Engineer: A phenylalanine juts from a helix in the middle of this site, on a bacterial patatin-like phospholipase family protein.

The target sequence is MTVGLVLEGGGMRALFTAGVLVVFLTEGIRVEQIVGVSAGALYGVNYPSQQKGRALRYNKKYIKDKRYISLSNWVKTGNIVSTDFAYHQVPFELDPFDEETYEDTPTDFYAVVTNVETGQAEYPLIENAKEQIDVLRASGSMPFVSKVVPINGKQYLDGV

The starting minibinder, 63 residues long, is MTEAQRRLIRRIRRKAERTLKEYGFPVVDVELFGLYAEIFRVKGRPVPVIIVGSEEVAEEFFQ

Predicted structure:
Amino acid sequence: MTVGLVLEGGGMRALFTAGVLVVFLTEGIRVEQIVGVSAGALYGVNYPSQQKGRALRYNKKYIKDKRYISLSNWVKTGNIVSTDFAYHQVPFELDPFDEETYEDTPTDFYAVVTNVETGQAEYPLIENAKEQIDVLRASGSMPFVSKVVPINGKQYLDGV
Amino acid sequence: MTEAQRRLIRRIRRKAERTLKEYGFPVVDVELFGLYAEIFRVKGRPVPVIIVGSEEVAEEFFQ
Repeated sequence: MTVGLVLEGGGMRALFTAGVLVVFLTEGIRVEQIVGVSAGALYGVNYPSQQKGRALRYNKKYIKDKRYISLSNWVKTGNIVSTDFAYHQVPFELDPFDEETYEDTPTDFYAVVTNVETGQAEYPLIENAKEQIDVLRASGSMPFVSKVVPINGKQYLDGV
Repeated sequence: MTEAQRRLIRRIRRKAERTLKEYGFPVVDVELFGLYAEIFRVKGRPVPVIIVGSEEVAEEFFQ
């Protein structure tokens, strides 16, 4: 049986979502479509990349690291989550994302973002997570603790 | 949800919480996070959809 999967965000509660993804990968539950919001999108990409426990691993390693998520990031840059550390260093160097497996897995992955100019939710298909990492960042960019994310001439925030 | 779906959901939750404990994360903060199953049409077919969190996004995305 093949299922659909919806992954809502929720701050620290989204670690539960990361645990659910480990169960899905361990038990070989096949998923044809995923819709992820905020942390649900960022963690959800680890299902089609087949990287069991990756989100739990890097969160355990870096949750207390001020380079990752901190008030000083927010004061210095306007983003409580570091754009460089969280969306570049981690996925490209420190805990590399497996883009090849992601692309080869027959699962359609959508992230939810809000177009701030229209007020409407949009559901971009993530064909390449590394190339579209700003879409994943936008999905996790909460008002008042993040700057808007420009993508292709439009402005986005989280998909609440 | 059917009784079979309810059993599946309980098994997934139990194993997910065990996984969090194994990684050293507290499970108390996640005990109220939703986990549901509901049938939606996906590419014209009725498909079970597992929802982690709330049902609002599923209702907007699937029809």

Analyst: That is the target's Phe16. The binder lays its first helix beside it and pairs its second strand with the target's first. All structures and binding effects here are computed, not measured. Each candidate is compared with the reference, the best design so far. Mutated residues are the binder's, and the partners they touch are the target's.

Engineer: What about valine 42 to glutamine with phenylalanine 61 to tyrosine? Val42 touches Glu32 and Gln33; Phe61 rests on Val35, Tyr110 and Tyr123.

Analyst: The modelled interface deteriorates sharply. Gln42 has no stable partner. Tyr61 keeps Tyr123 but shifts to Val37 and Val112, hydrogen-bonding to the Gly159 backbone. That bond may not repay the lost packing.

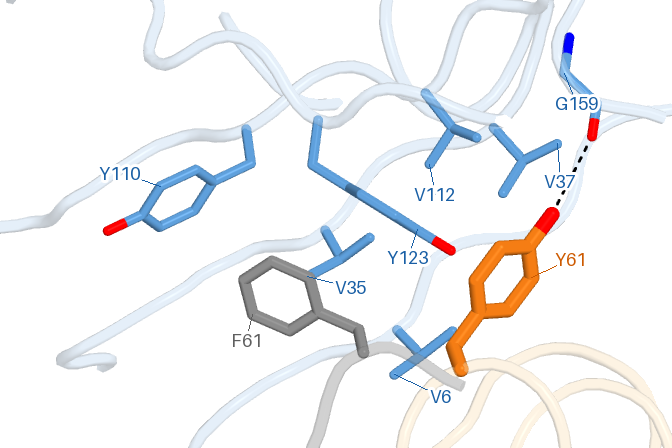
Phenylalanine 61 to tyrosine near Val35, Tyr110, Tyr123 and Gly159, with the old side chain gray, the new orange and target residues blue. These views use one predicted model apiece and draw its polar contacts as dashes; the text follows the consensus of the predictions, so the two can differ.

Engineer: Phenylalanine 25 to leucine with isoleucine 50 to valine? Phe25 covers Leu15, Leu56, Asn59 and Lys60. Ile50 touches Leu5 and Phe24, with backbone bonds to Gly4 and Val6.

Analyst: Predicted binding is essentially unchanged, so the reference stays. Val50 keeps those contacts. Leu25 reaches only Leu56 and Lys60, but the binder's Pro26 picks up Leu15, perhaps compensating.

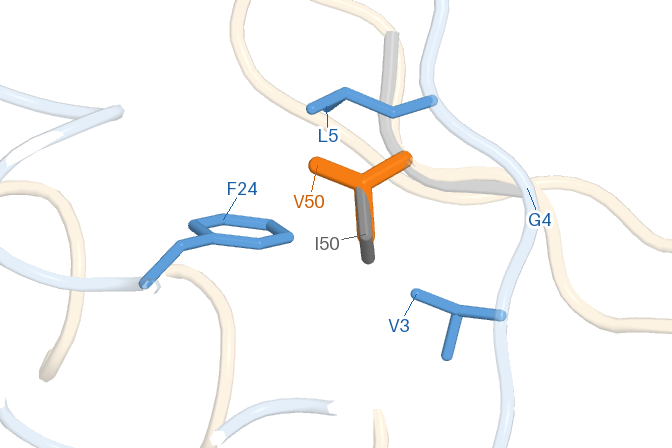
Isoleucine 50 to valine beside Gly4, Leu5 and Phe24.

Engineer: Leucine 20 to phenylalanine with phenylalanine 62 to leucine? Leu20 sits against Leu15, Phe16 and Leu56; Phe62 grazes Val6 and Gln33.

Analyst: The pair is computed to be highly unfavorable, with no reliable binding mode. A ring may crowd position 20, though either mutation could be responsible.

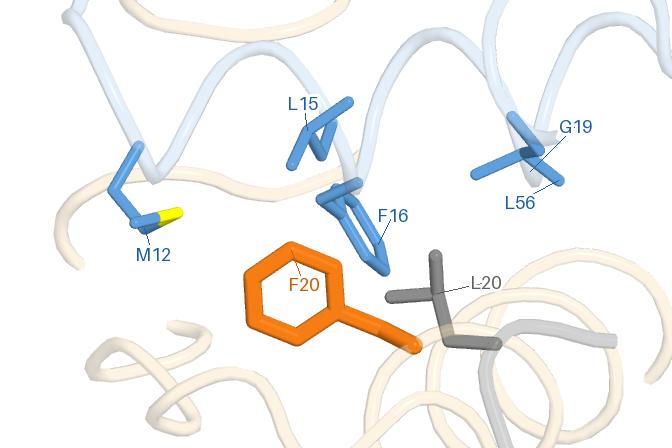
Leucine 20 to phenylalanine among Leu15, Phe16 and Leu56.

Engineer: Leucine 35 to tyrosine with proline 48 to alanine? Leu35 touches Phe16; Pro48 touches Val3 and bonds to the Gly4 backbone.

Analyst: They are predicted to impair binding severely. Tyr35 loses Phe16, and Ala48 only brushes Val6, Leu7 and Thr17, suggesting that the strand has slipped.

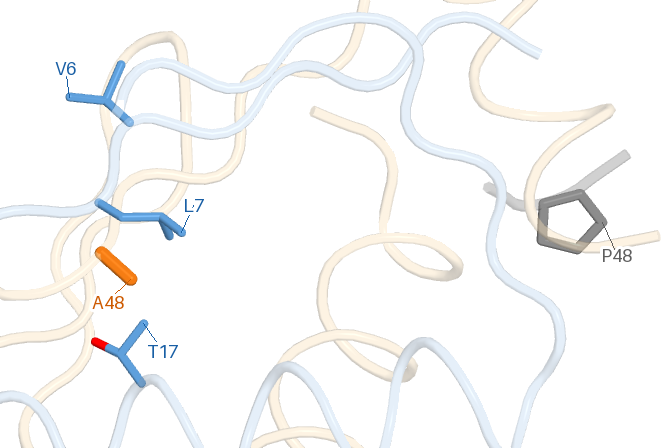
Proline 48 to alanine near Val6, Leu7 and Thr17, with the old binder overlaid on the new pose.

Engineer: Phenylalanine 33 to alanine with valine 52 to isoleucine? Phe33 contacts Arg13 and Phe16. Val52 contacts Leu7, Phe16 and Thr17, with backbone bonds to Val6 and Glu8.

Analyst: The modelled interface deteriorates badly, and the binder's placement becomes uncertain. Removing a ring and adding bulk may both spoil the fit around Phe16.

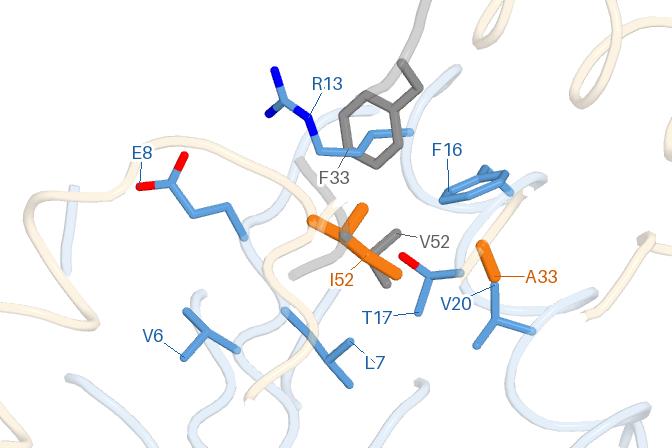
Phenylalanine 33 to alanine and valine 52 to isoleucine around Leu7, Arg13 and Phe16.

Engineer: Phenylalanine 25 to histidine with phenylalanine 62 to alanine? Phe25 spans Leu15, Leu56, Asn59 and Lys60, while Phe62 skims Val6 and Gln33.

Analyst: This is computed to be strongly unfavorable. His25 keeps those partners and adds a hydrogen bond to the Leu56 backbone; Ala62 holds nothing. Burying a polar ring or losing the bulk at 62 could explain it.

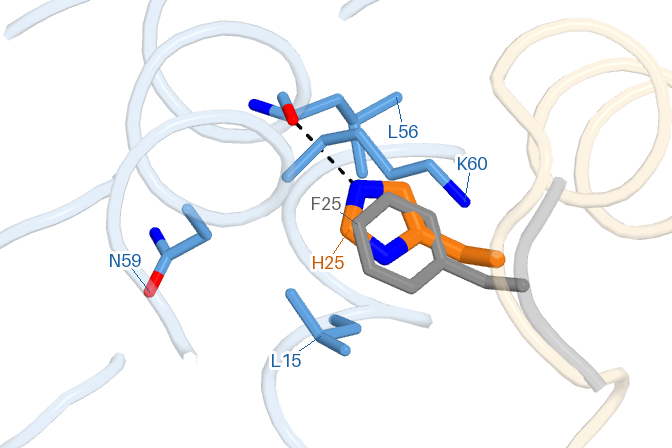
Phenylalanine 25 to histidine beside Leu15, Leu56, Asn59 and Lys60.

Engineer: Proline 46 to aspartate with isoleucine 50 to valine? Pro46 has no regular partner; Ile50 lies against Leu5 and Phe24.

Analyst: The modelled interface holds about level, and neither is adopted. Asp46 stays unengaged, and Val50 preserves the packing and strand pairing, probably because it is also hydrophobic and beta-branched.

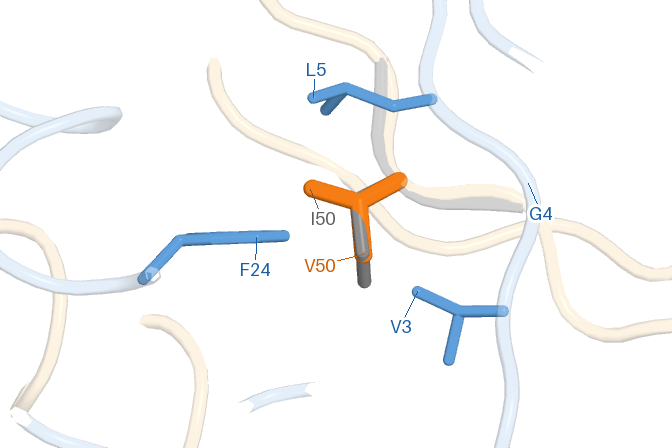
Isoleucine 50 to valine near Val3, Leu5 and Phe24.

Engineer: Arginine 13 to valine with alanine 58 to tyrosine? The binder's Arg13 touches Phe16, and Ala58 touches Val6.

Analyst: These are predicted to impair binding greatly. Both keep their partners, although the binder's Val42 and Arg45 lose the target's Glu32. The contacts offer little explanation for so large a drop.

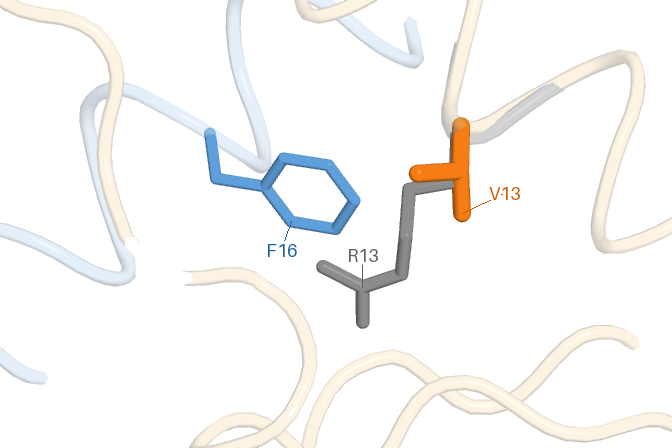
Arginine 13 to valine beside Phe16.

Engineer: Glutamate 17 to lysine with glycine 53 to aspartate? Glu17 is only marginally near Phe16, as Gly53 is near Glu8.

Analyst: The modelled interface improves, and this candidate becomes the reference. Asp53 forms a salt bridge with the target's Arg13, while Lys17 has no lasting contact. Charge pairing is the likely gain, though the mutations are not separated.

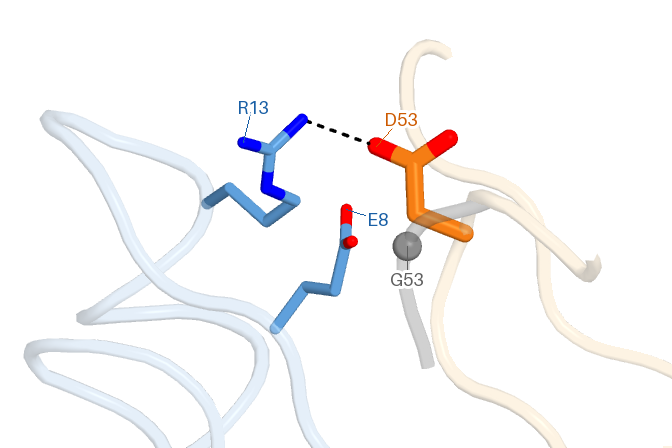
Glycine 53 to aspartate beside the target's Glu8 and Arg13.

Engineer: Alanine 16 to leucine with arginine 45 to proline? Ala16 nestles against Phe16, Gly19 and Val20; Arg45 pairs with Glu32.

Analyst: Together they are computed to be very unfavorable, leaving no trustworthy pose. Leucine may wedge the helices apart, while proline removes a charge and could distort the strand.

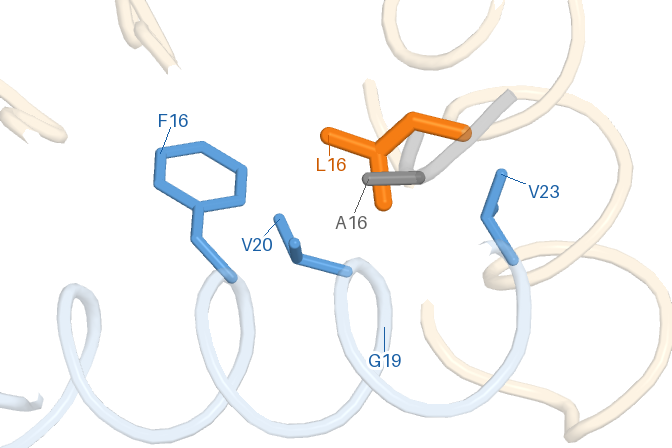
Alanine 16 to leucine facing Phe16, Gly19 and Val20.

Engineer: Isoleucine 50 to valine with phenylalanine 62 to valine? Ile50 still meets Leu5 and Phe24 and pairs with Gly4 and Val6. Phe62 now rests on Val6 and Val35.

Analyst: The modelled interface deteriorates markedly. Val50 touches only Val6, losing its backbone bonds, and Val62 disengages. Since Val50 is tolerated in the starting design, suspicion falls on the missing ring.

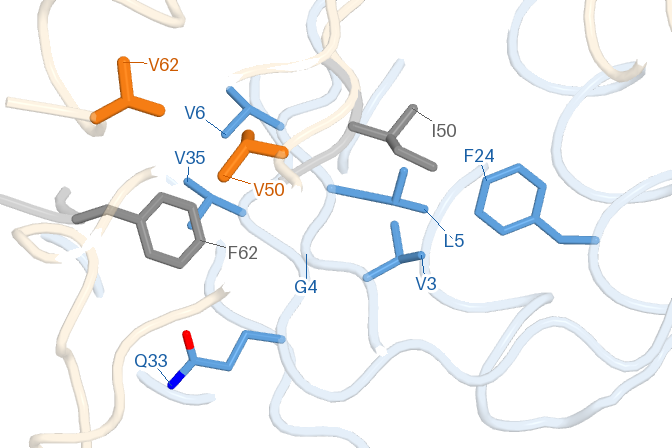
Isoleucine 50 to valine and phenylalanine 62 to valine near Leu5, Val6, Phe24 and Val35.

Engineer: Arginine 11 to phenylalanine with valine 42 to alanine? Arg11 forms a salt bridge with Glu27; Val42 now just brushes Glu32 and Gln33.

Analyst: The prediction is a severe impairment of binding, without a dependable pose. Phenylalanine cannot pair with Glu27, which may contribute.

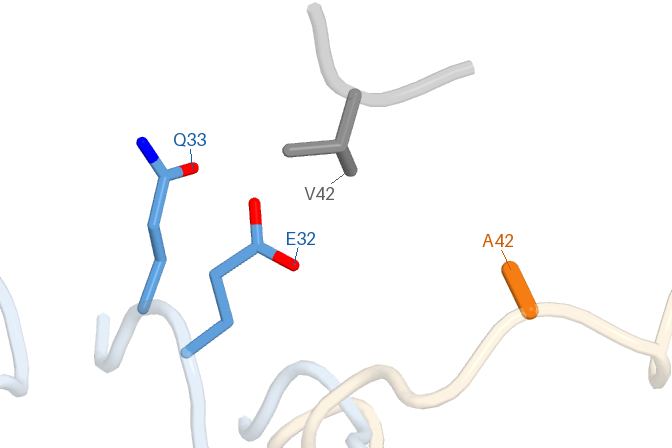
Valine 42 to alanine near Glu32 and Gln33, with the variant overlaid on the earlier pose.

Engineer: Alanine 16 to valine with leucine 20 to serine? Ala16 faces Phe16, Gly19 and Val20; Leu20 now meets Leu15, Gly19 and Leu56.

Analyst: That combination is computed to be deeply unfavorable, and no clear docking emerges. Valine may crowd a tight spot, while serine probably leaves a hydrophobic patch unfilled.

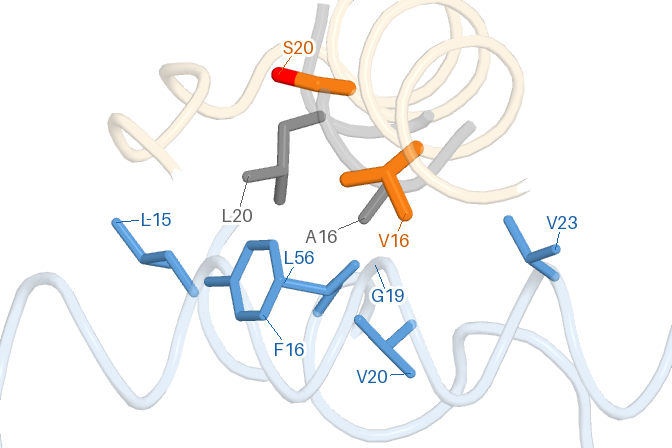
Alanine 16 to valine and leucine 20 to serine against Leu15, Phe16, Gly19 and Leu56.

Engineer: Leucine 8 to lysine with valine 47 to methionine? Leu8 grazes Met1 and Ile29, and Val47 sits on Val3.

Analyst: The modelled interface deteriorates greatly. Neither new residue holds a contact. Methionine may support the strand less well than valine, but the cause is unclear.

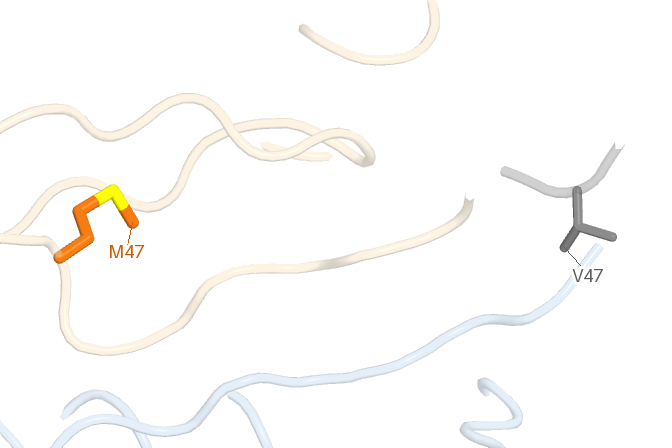
Valine 47 to methionine, with the old binder overlaid on the new pose and no target residue close enough to draw.

Engineer: Glycine 24 to proline with phenylalanine 33 to leucine? The Gly24 backbone hydrogen-bonds to Lys60; Phe33 now covers Met12, Arg13 and Phe16.

Analyst: They are predicted to impair binding heavily, and the pose is unresolved. Proline may disrupt the turn after the first helix, and leucine offers less surface than the ring.

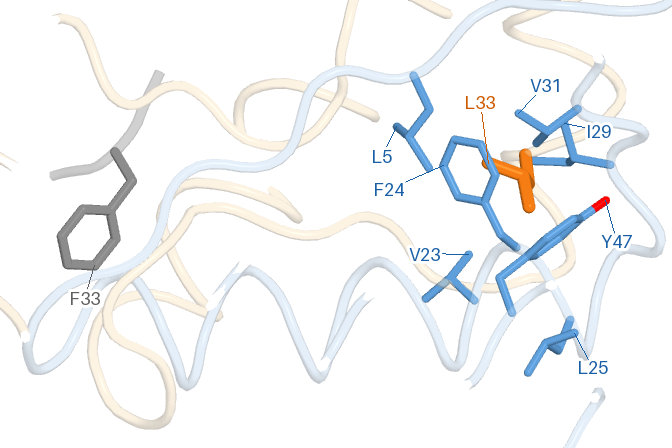
Phenylalanine 33 to leucine, with the variant overlaid on the earlier pose, near Leu5, Val23 and Phe24.

Engineer: Glutamate 38 to arginine with proline 48 to leucine? Glu38 has no consistent partner; Pro48 touches Met1 and Val3 and bonds to the Gly4 backbone.

Analyst: This pair is computed to be favorable and joins Lys17 and Asp53 in the reference. Leu48 retains Met1 and Gly4 and adds a backbone bond with Thr2. Unlike proline, it has an amide hydrogen, which plausibly extends the strand pairing. Arg38 stays unengaged, though it could help indirectly.

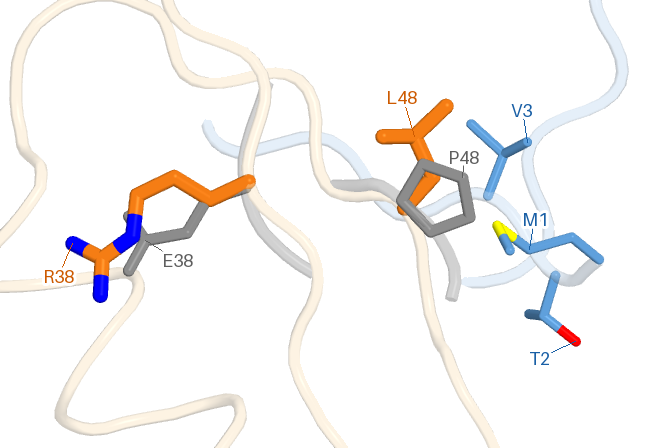
Glutamate 38 to arginine and proline 48 to leucine, with Met1, Thr2 and Val3.

Engineer: Arginine 11 to glutamate with phenylalanine 33 to methionine? Arg11 pairs with Glu27, and Phe33 contacts Met12, Arg13 and Phe16.

Analyst: The modelled interface deteriorates. Glu11 loses the salt bridge and may repel Glu27. Met33 keeps Arg13 and Phe16 but misses Met12, so both could contribute.

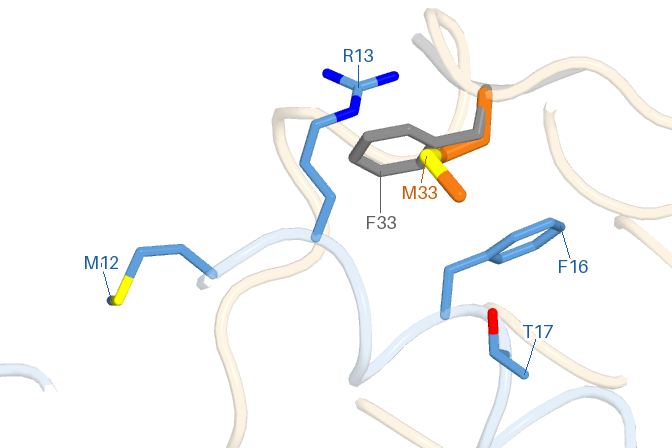
Phenylalanine 33 to methionine beside Met12, Arg13 and Phe16.

Engineer: Threonine 19 to valine with phenylalanine 25 to leucine? Thr19 touches Val22; Phe25 covers Leu15, Leu56, Asn59 and Lys60.

Analyst: These are predicted to impair binding. Val19 keeps Val22, while Leu25 again loses Leu15 and Asn59. Because Leu25 appears in an earlier neutral candidate, the cost may lie with Val19 or the changed background.

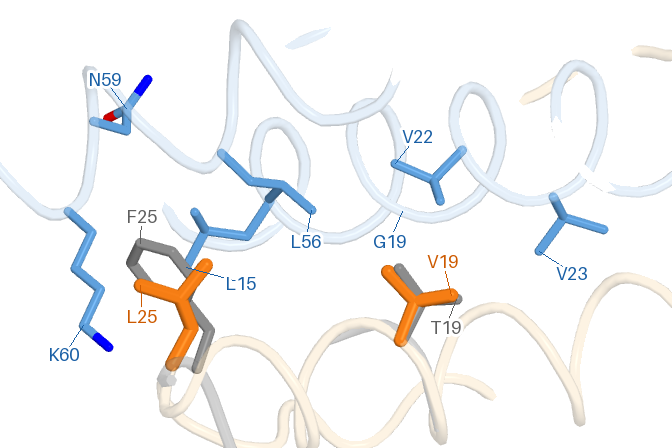
Threonine 19 to valine and phenylalanine 25 to leucine near Leu15, Val22, Leu56 and Lys60.

Engineer: Which design comes out best?

Analyst: The one carrying Lys17, Arg38, Leu48 and Asp53. It is predicted to bind better than the start, with a confidently modelled interface.

Its sequence is MTEAQRRLIRRIRRKAKRTLKEYGFPVVDVELFGLYARIFRVKGRPVLVIIVDSEEVAEEFFQ

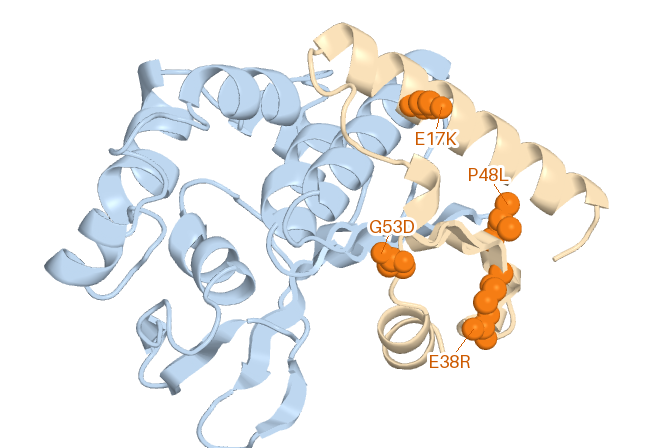
The final complex, with the target pale blue, the binder pale orange and the changed side chains as orange spheres.

Engineer: What does this target want from a binder?

Analyst: The predictions favor a binder strand pairing with the target's Thr2, Gly4 and Val6 through positions 48, 50 and 52, with leucine at 48 and a branched hydrophobic residue at 50. Around the target's Phe16, they favor the binder's small Ala16, aliphatic Leu35 and Val52, and aromatic Phe33. The binder's Leu20 and Phe25 cover the target's Leu15 and Leu56, while its Phe61 and Phe62 cover the sheet around Val35. At the edges, they favor arginine 11 opposite the target's Glu27 and aspartate 53 opposite its Arg13.

Since the mutations come in pairs, individual roles remain inferences. Still, the predictions disfavor enlarging position 16, shrinking the rings at 33 and 62, removing the positive charge at 11, and trading hydrophobic packing for an isolated hydrogen bond.